Engineer: What is the target, and where is the site?

Analyst: It is a transcription activator GCR1-like domain-containing protein from Mucorales, possibly just one domain of it. The site spans two helical stretches and the short loop between them.

Engineer: The target sequence is: MSRSLISVTDVWREYSVGLAGKPSIKSMEEQYGADWGKVDNRTESRFFTRRLPLYKKIESLSNERGISCEEAAQFLEFRRVSDKLSINQMCKLVADNQI

The binder is an antibody Fv, and its heavy and light chains start as: VH: QVQLQQSDAELVKPGASVKISCKASGYTIDFFFMHWAKQKPEQGLEWIGYIVLHNGNTKYNEKFKGKATLTADKSSSTAYMQLNSLTSEDSAVYFCKRNPQDHWGQGTTLTVSS VL: DIQMTQSPASLSVSVGETVTITCRASENINNKLAWYQQKQGKSPQLLVYAASKLADGVPSRFSGSGSGTQYSLKINSLQSEDFGSYYCQHYYTDTRTFGGGTRLEIK

Folding the sequences together gives this model.
Amino acid sequence: MSRSLISVTDVWREYSVGLAGKPSIKSMEEQYGADWGKVDNRTESRFFTRRLPLYKKIESLSNERGISCEEAAQFLEFRRVSDKLSINQMCKLVADNQI
Amino acid sequence: QVQLQQSDAELVKPGASVKISCKASGYTIDFFFMHWAKQKPEQGLEWIGYIVLHNGNTKYNEKFKGKATLTADKSSSTAYMQLNSLTSEDSAVYFCKRNPQDHWGQGTTLTVSS
Amino acid sequence: DIQMTQSPASLSVSVGETVTITCRASENINNKLAWYQQKQGKSPQLLVYAASKLADGVPSRFSGSGSGTQYSLKINSLQSEDFGSYYCQHYYTDTRTFGGGTRLEIK
């Protein structure tokens, strides 16, 4: 997983499609289940867990608003920039149900 | 109440260009997508593309690249679609539609006639 | 692009009948599917989103179902106000594709 992504849209793209020729994180979860990060790197498992609320928020907004997940990610990116949040701060607020 | 008001019907000659407007009003959030769709008489809906009013980001249906150009004026909450090199195949009703809430404009009829 | 194949193209039915309209996507769209109703001379209106969720104010005689690539809109006990055109649309990506539409006419 990349630690240098600064936008919700890039984080979503890494999750849904994959970056730099790597498989998507979503496909790794589907193929190997919750253990995909635990096999090679416990740090990856903890990092994934921190971002999971953001992935779930994107999907729930998509369902609630009848928009694509890419559009939901763009909406959340607008909010992140407007509130001057890092990705990590955004993830924390989403996990705390403050977004 | 979100409302989308489109510009009036247009009658134009082949080869011309036209610019259709869609003005949003209401109490909603600062960020939305404005989608555009085409409907020829007695035919189905075709998606043209979208523009994000806040930042001008666009996405186009490949079929409409070069035909349609989407722009926006954030200060007036107005989206525009310019259609170029008009032919009779462009005669249609054009709708704007706002996301995330599903609101549609009333439609703008374009007639391209020699 | 994701193609949407909608059937039937038209249907003549009587008030009180039950109708089913189908929509097939060229790939899995994960229930990111909407159904729209359009009455003659009017803008489309949302009926169903997320494949099966009714939009606000939509009568319970409408229902959506399906998953993966196969989706359906069902209208139980058709009313006179239900005649018009119906369209499916995916929103799985940030692009959109409408189905070809179904014109629902009074017999």

Analyst: Numbering is sequential along each chain. On the target, the site runs from Glu59 to Arg79, with Gly66, Ile67 and Ser68 forming the loop. All the structures and binding effects we discuss are predicted by computation, not measured in a laboratory.

Engineer: What does light Tyr91 to Leu, in CDR-L3, do?

Analyst: Predicted binding is weaker. Leucine keeps a hydrophobic side chain but gives up the ring and hydroxyl. Neither the starting design nor this mutant can be placed reliably on the target, so contacts offer no explanation. The start remains our baseline, the best design so far.

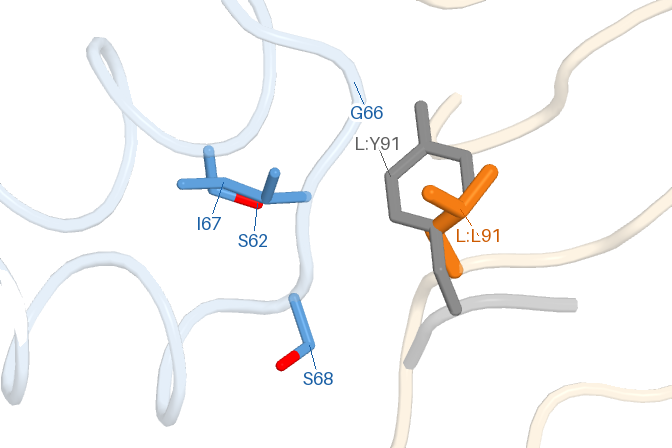
Light Tyr91 to Leu, with the old side chain in gray, the new one in orange, and target Ser62, Gly66, Ile67 and Ser68 in blue. The close-ups each come from a single predicted structure, whose polar contacts are dashed; the text counts only contacts that most of the models share.

Engineer: And heavy Phe31 to Gln, in CDR-H1?

Analyst: The modelled interaction gets weaker, so Phe31 stays. An aromatic ring becomes a polar amide, but the pose is too uncertain to say what either touches.

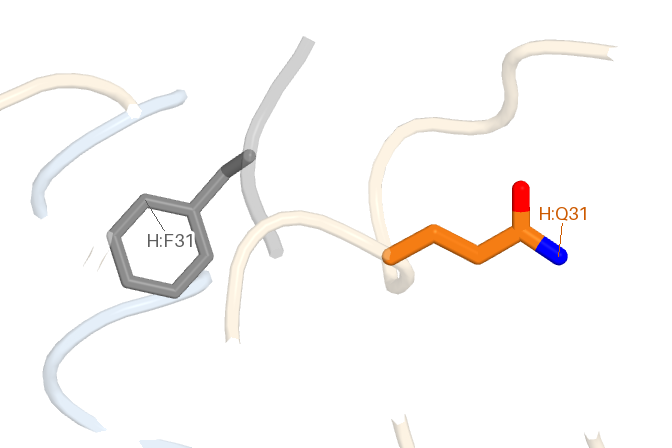
Heavy Phe31 to Gln, with the old binder laid onto the new pose and no target residue near enough to draw.

Engineer: What about heavy Phe31 to Arg?

Analyst: This also weakens predicted binding and is dropped. Since both an amide and a positive charge fare worse, the position may prefer a hydrophobic group, though there is no dependable pose to confirm it.

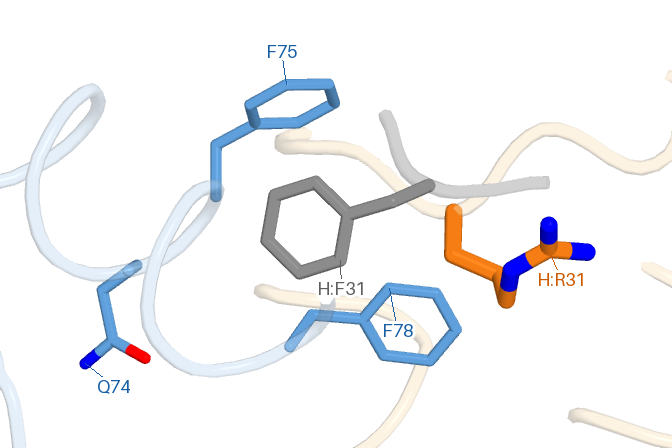
Heavy Phe31 to Arg, beside target Gln74, Phe75 and Phe78.

Engineer: In the same loop, how does heavy Phe33 to Asn fare?

Analyst: Predicted binding is about the same. Trading the ring for a small polar group leaves the placement unresolved, and the baseline keeps Phe33.

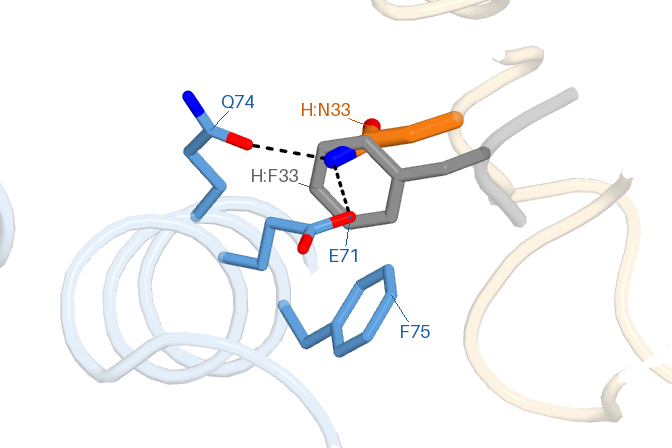
Heavy Phe33 to Asn, with target Glu71, Gln74 and Phe75.

Engineer: Suppose light Tyr49 to Arg, in the framework, comes together with light Tyr91 to Asp.

Analyst: Then the modelled interaction gets weaker, and neither is kept. Both replacements put a charge where a ring was. With no trustworthy pose and neither tested alone, I cannot divide the blame.

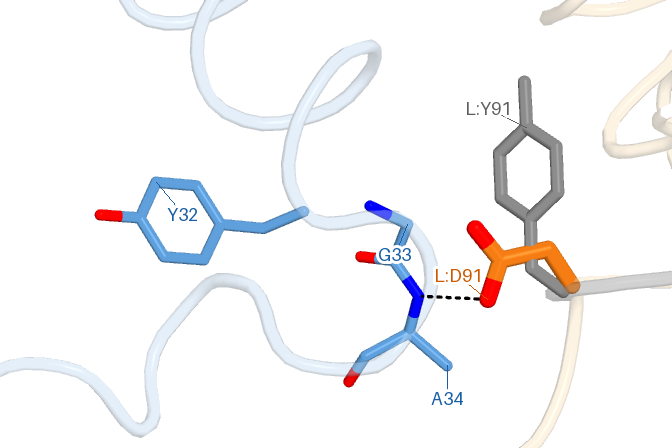
Light Tyr91 to Asp, with the old binder laid onto the new pose and target Tyr32, Gly33 and Ala34 drawn.

Engineer: What happens with light Tyr49 to His?

Analyst: Predicted binding is stronger, and the antibody now takes a well-defined position. Light His49 hydrogen-bonds to the backbone of target Asn63 and rests against target Gly66. Glycine has no side chain, so a partner meets the backbone directly, and the smaller ring may fit there more easily. This mutant becomes the baseline.

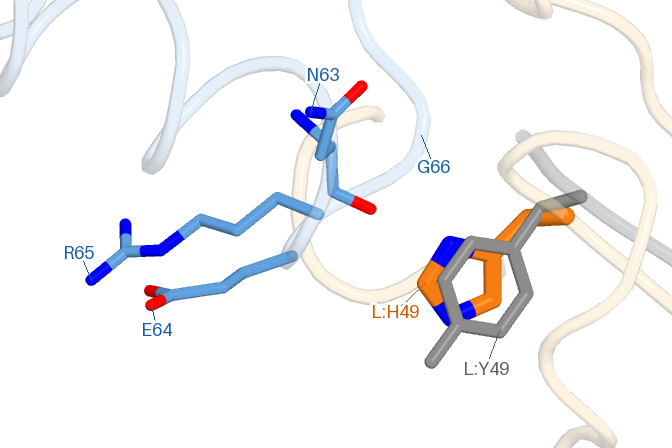
Light Tyr49 to His, near target Asn63, Glu64, Arg65 and Gly66.

Engineer: From there, what does light Tyr91 to Gln do?

Analyst: The modelled interaction gets much weaker. In the baseline, the tyrosine lies against target Gly66 and Ile67, whereas with glutamine the pose becomes uncertain again. A broad ring probably covers this loop better than a flexible amide, which would also fit the earlier loss with leucine. Tyr91 stays.

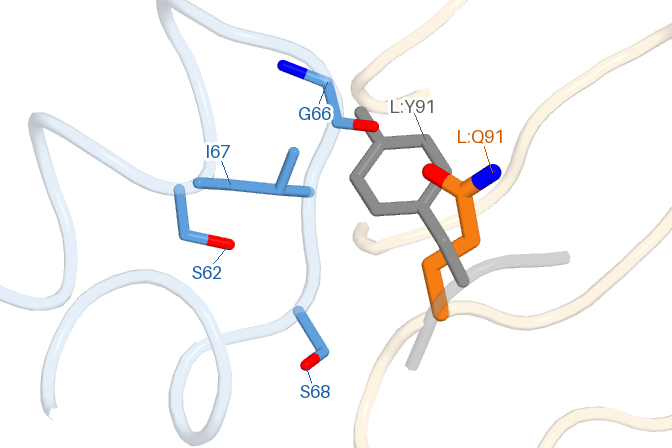
Light Tyr91 to Gln, with target Ser62, Gly66, Ile67 and Ser68.

Engineer: And heavy Ile29 to Pro, in CDR-H1?

Analyst: Predicted binding is essentially unchanged. Neither residue makes lasting contact with the target. Neighbouring heavy Asp30 comes to lean on target Phe78, perhaps because proline reshapes the loop, but there is no clear benefit and Ile29 is retained.

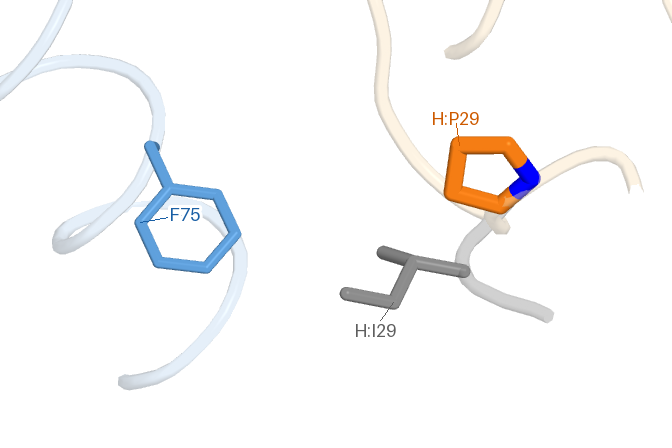
Heavy Ile29 to Pro, with target Phe75.

Engineer: How about heavy Phe31 to Leu?

Analyst: That gives weaker predicted binding, so the baseline stands. The phenylalanine sits against target Gln74, Phe75 and Phe78, a largely aromatic patch, while the leucine mutant has no reliable placement. In this background, being hydrophobic is apparently not enough to replace the ring.

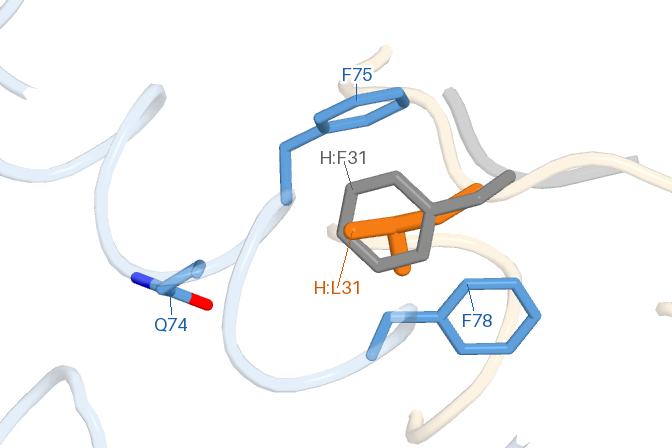
Heavy Phe31 to Leu, beside target Gln74, Phe75 and Phe78.

Engineer: What comes of light Thr93 to Asn, in CDR-L3?

Analyst: The modelled interaction gets stronger, and Asn93 joins the baseline. Both residues only graze target Ser68, so the contacts do not explain the gain. Asparagine tolerates backbone shapes that branched threonine disfavors, but any effect on the loop is conjecture.

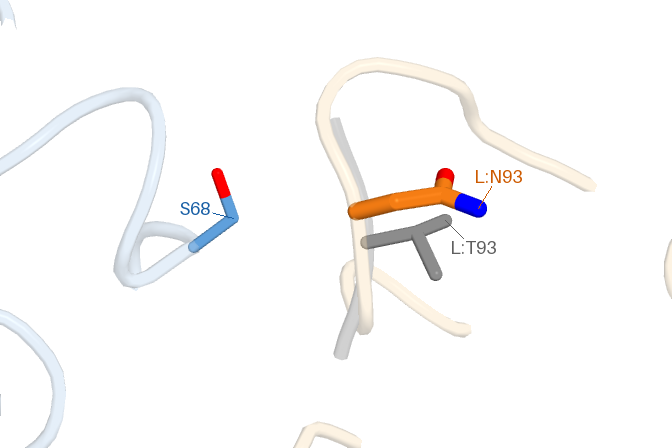
Light Thr93 to Asn, near target Ser68.

Engineer: Back in the framework, what about light His49 to Leu?

Analyst: Predicted binding is stronger, and Leu49 is carried forward. Leucine keeps the contact with target Gly66, while giving up histidine's contact with Glu64 and its hydrogen bond to the Asn63 backbone. Elsewhere, light Ala50 settles against target Asn63, and light Tyr91 forms a backbone-to-backbone hydrogen bond with target Ser68, although heavy His35 loses its bond to target Glu71. I infer that leucine lets the light chain seat better, outweighing the lost bonds.

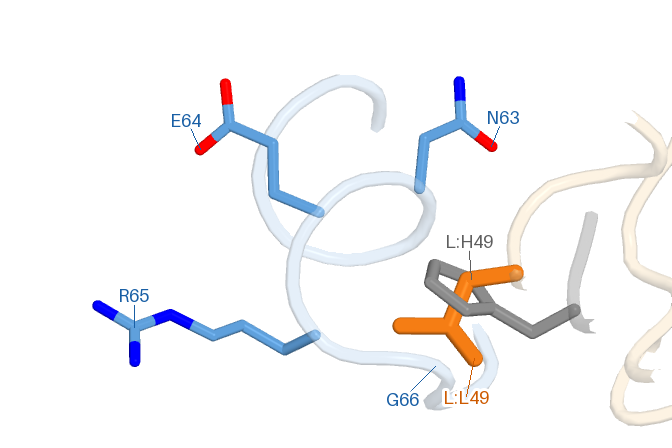
Light His49 to Leu, with target Asn63, Glu64, Arg65 and Gly66.

Engineer: And light Leu49 to Tyr, restoring the starting residue?

Analyst: Predicted binding is far weaker, so Leu49 stays. Tyrosine still touches target Gly66, but light Ala50 loses target Asn63, and the backbone bond between light Tyr91 and target Ser68 disappears. Heavy His35 and Asn99 gain hydrogen bonds to target Glu71, as does heavy Tyr50 to target Gln74, without making up the loss. The bulky ring may prop the light chain away, consistent with leucine doing better than histidine, and histidine better than tyrosine.

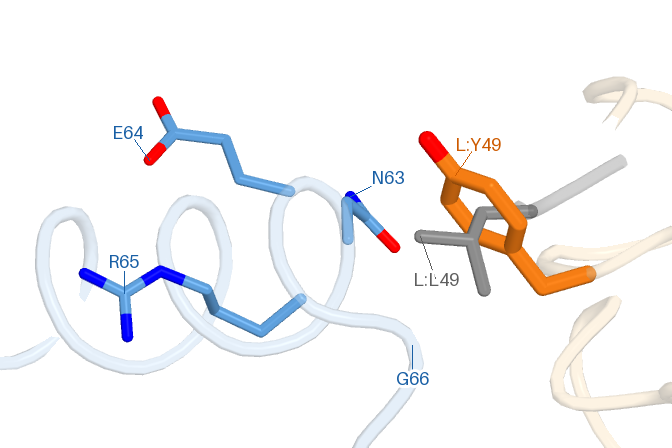
Light Leu49 to Tyr, near target Asn63, Glu64, Arg65 and Gly66.

Engineer: What does heavy Pro100 to Leu do in CDR-H3?

Analyst: It makes the modelled interaction much weaker and is discarded. Proline rests on target Arg65. Leucine instead contacts target Gly66 and forms backbone-to-backbone hydrogen bonds with Arg65 and Gly66, as a residue with a free backbone NH more readily can. Meanwhile light Leu49 loses target Gly66, and light Tyr91 loses its backbone bond to target Ser68. The heavy loop seems to gain its grip at the light chain's expense.

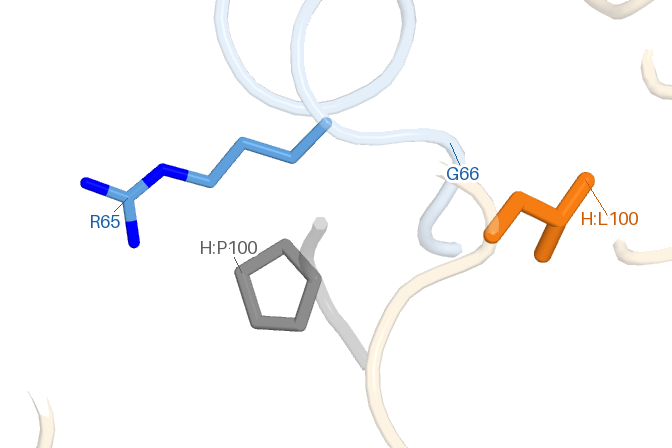
Heavy Pro100 to Leu, with the old binder laid onto the new pose and target Arg65 and Gly66 drawn.

Engineer: How does light Lys32 to Arg, in CDR-L1, compare?

Analyst: Predicted binding holds about level. Both positive side chains form a salt bridge with target Glu59 and hydrogen-bond to Ser62 and Asn63. Arginine adds a bond to the Glu59 backbone, and light Tyr91 gains one to the backbone of target Asn63. Lysine presumably already supplies what matters, and it remains in the baseline.

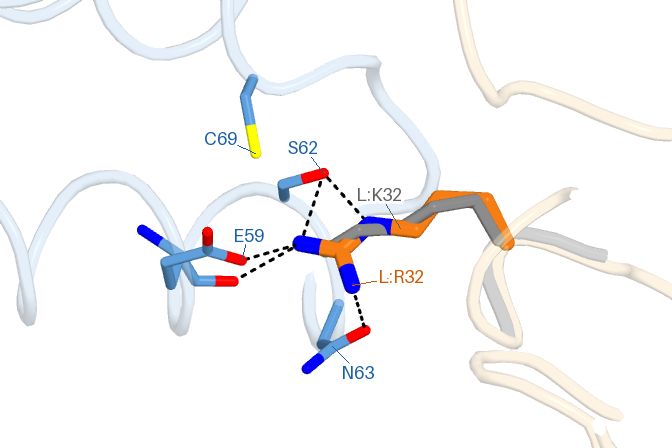
Light Lys32 to Arg, with target Glu59, Ser62, Asn63 and Cys69.

Engineer: What about heavy Phe31 to Leu together with light Asp94 to Pro, in CDR-L3?

Analyst: The modelled interaction gets stronger, and both are kept. Heavy Leu31 lies against target Phe75 and Phe78 but no longer Gln74. Heavy Asp30 gains contact with target Phe75 and a salt bridge with Arg79, and heavy Tyr50 hydrogen-bonds to target Glu71. Light Asp94 only brushes target Ser68 and Glu71, and proline is similarly marginal there and at Glu70.

Removing a negative charge near those glutamates may ease repulsion, or proline may steady the loop. Leu31 alone weakens predicted binding in an earlier baseline, but light positions 49 and 93 have changed since, and Pro94 never appears alone. Neither replacement can take the credit.

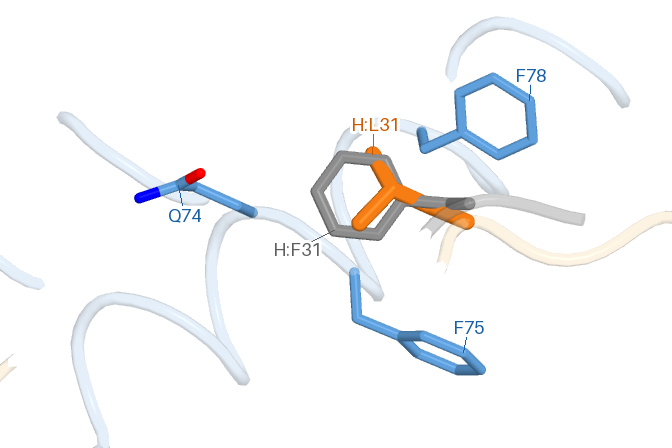
Heavy Phe31 to Leu, with target Gln74, Phe75 and Phe78.

Engineer: Which design comes out best overall?

Analyst: That mutant, whose predicted binding is far stronger than the start's and whose interface is modelled with confidence. It carries heavy Phe31 to Leu, plus light Tyr49 to Leu, Thr93 to Asn and Asp94 to Pro.

Its sequence is: VH: QVQLQQSDAELVKPGASVKISCKASGYTIDLFFMHWAKQKPEQGLEWIGYIVLHNGNTKYNEKFKGKATLTADKSSSTAYMQLNSLTSEDSAVYFCKRNPQDHWGQGTTLTVSS VL: DIQMTQSPASLSVSVGETVTITCRASENINNKLAWYQQKQGKSPQLLVLAASKLADGVPSRFSGSGSGTQYSLKINSLQSEDFGSYYCQHYYNPTRTFGGGTRLEIK

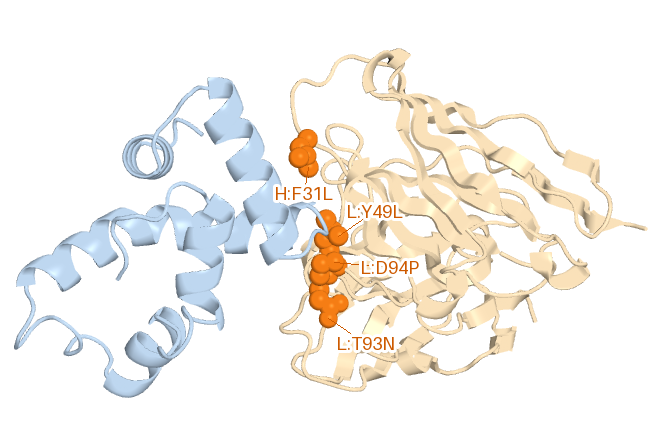
The whole final complex, with the target in pale blue, the binder in pale orange and the side chains that differ from the start as orange spheres.

Engineer: So what does this target want from a binder?

Analyst: The predictions favor a close fit around the target's Gly66 to Ser68 loop. That means an aromatic light Tyr91 over Gly66 and Ile67, a modest aliphatic side chain such as leucine at light 49, and heavy Pro100 against target Arg65 and Phe75. Heavy Asn99 and light Arg96 also hydrogen-bond to the Gly66 backbone, though no mutant tests them.

Around that loop, the best model pairs charges: light Lys32 with target Glu59, where arginine does about as well, light Arg96 with target Glu71, and heavy Asp30 with target Arg79. Heavy Phe33 and Tyr50 also meet Glu71. The target's Phe75 and Phe78 appear to suit a hydrophobic residue at heavy 31, with leucine favored only alongside the final light-chain replacements, including Asn93 and Pro94 at the rim.

The predictions argue against tyrosine at light 49, losing the ring at light 91, leucine at heavy 100, and glutamine or arginine at heavy 31. They also disfavor gaining hydrogen bonds at the cost of the light chain's fit against the target loop.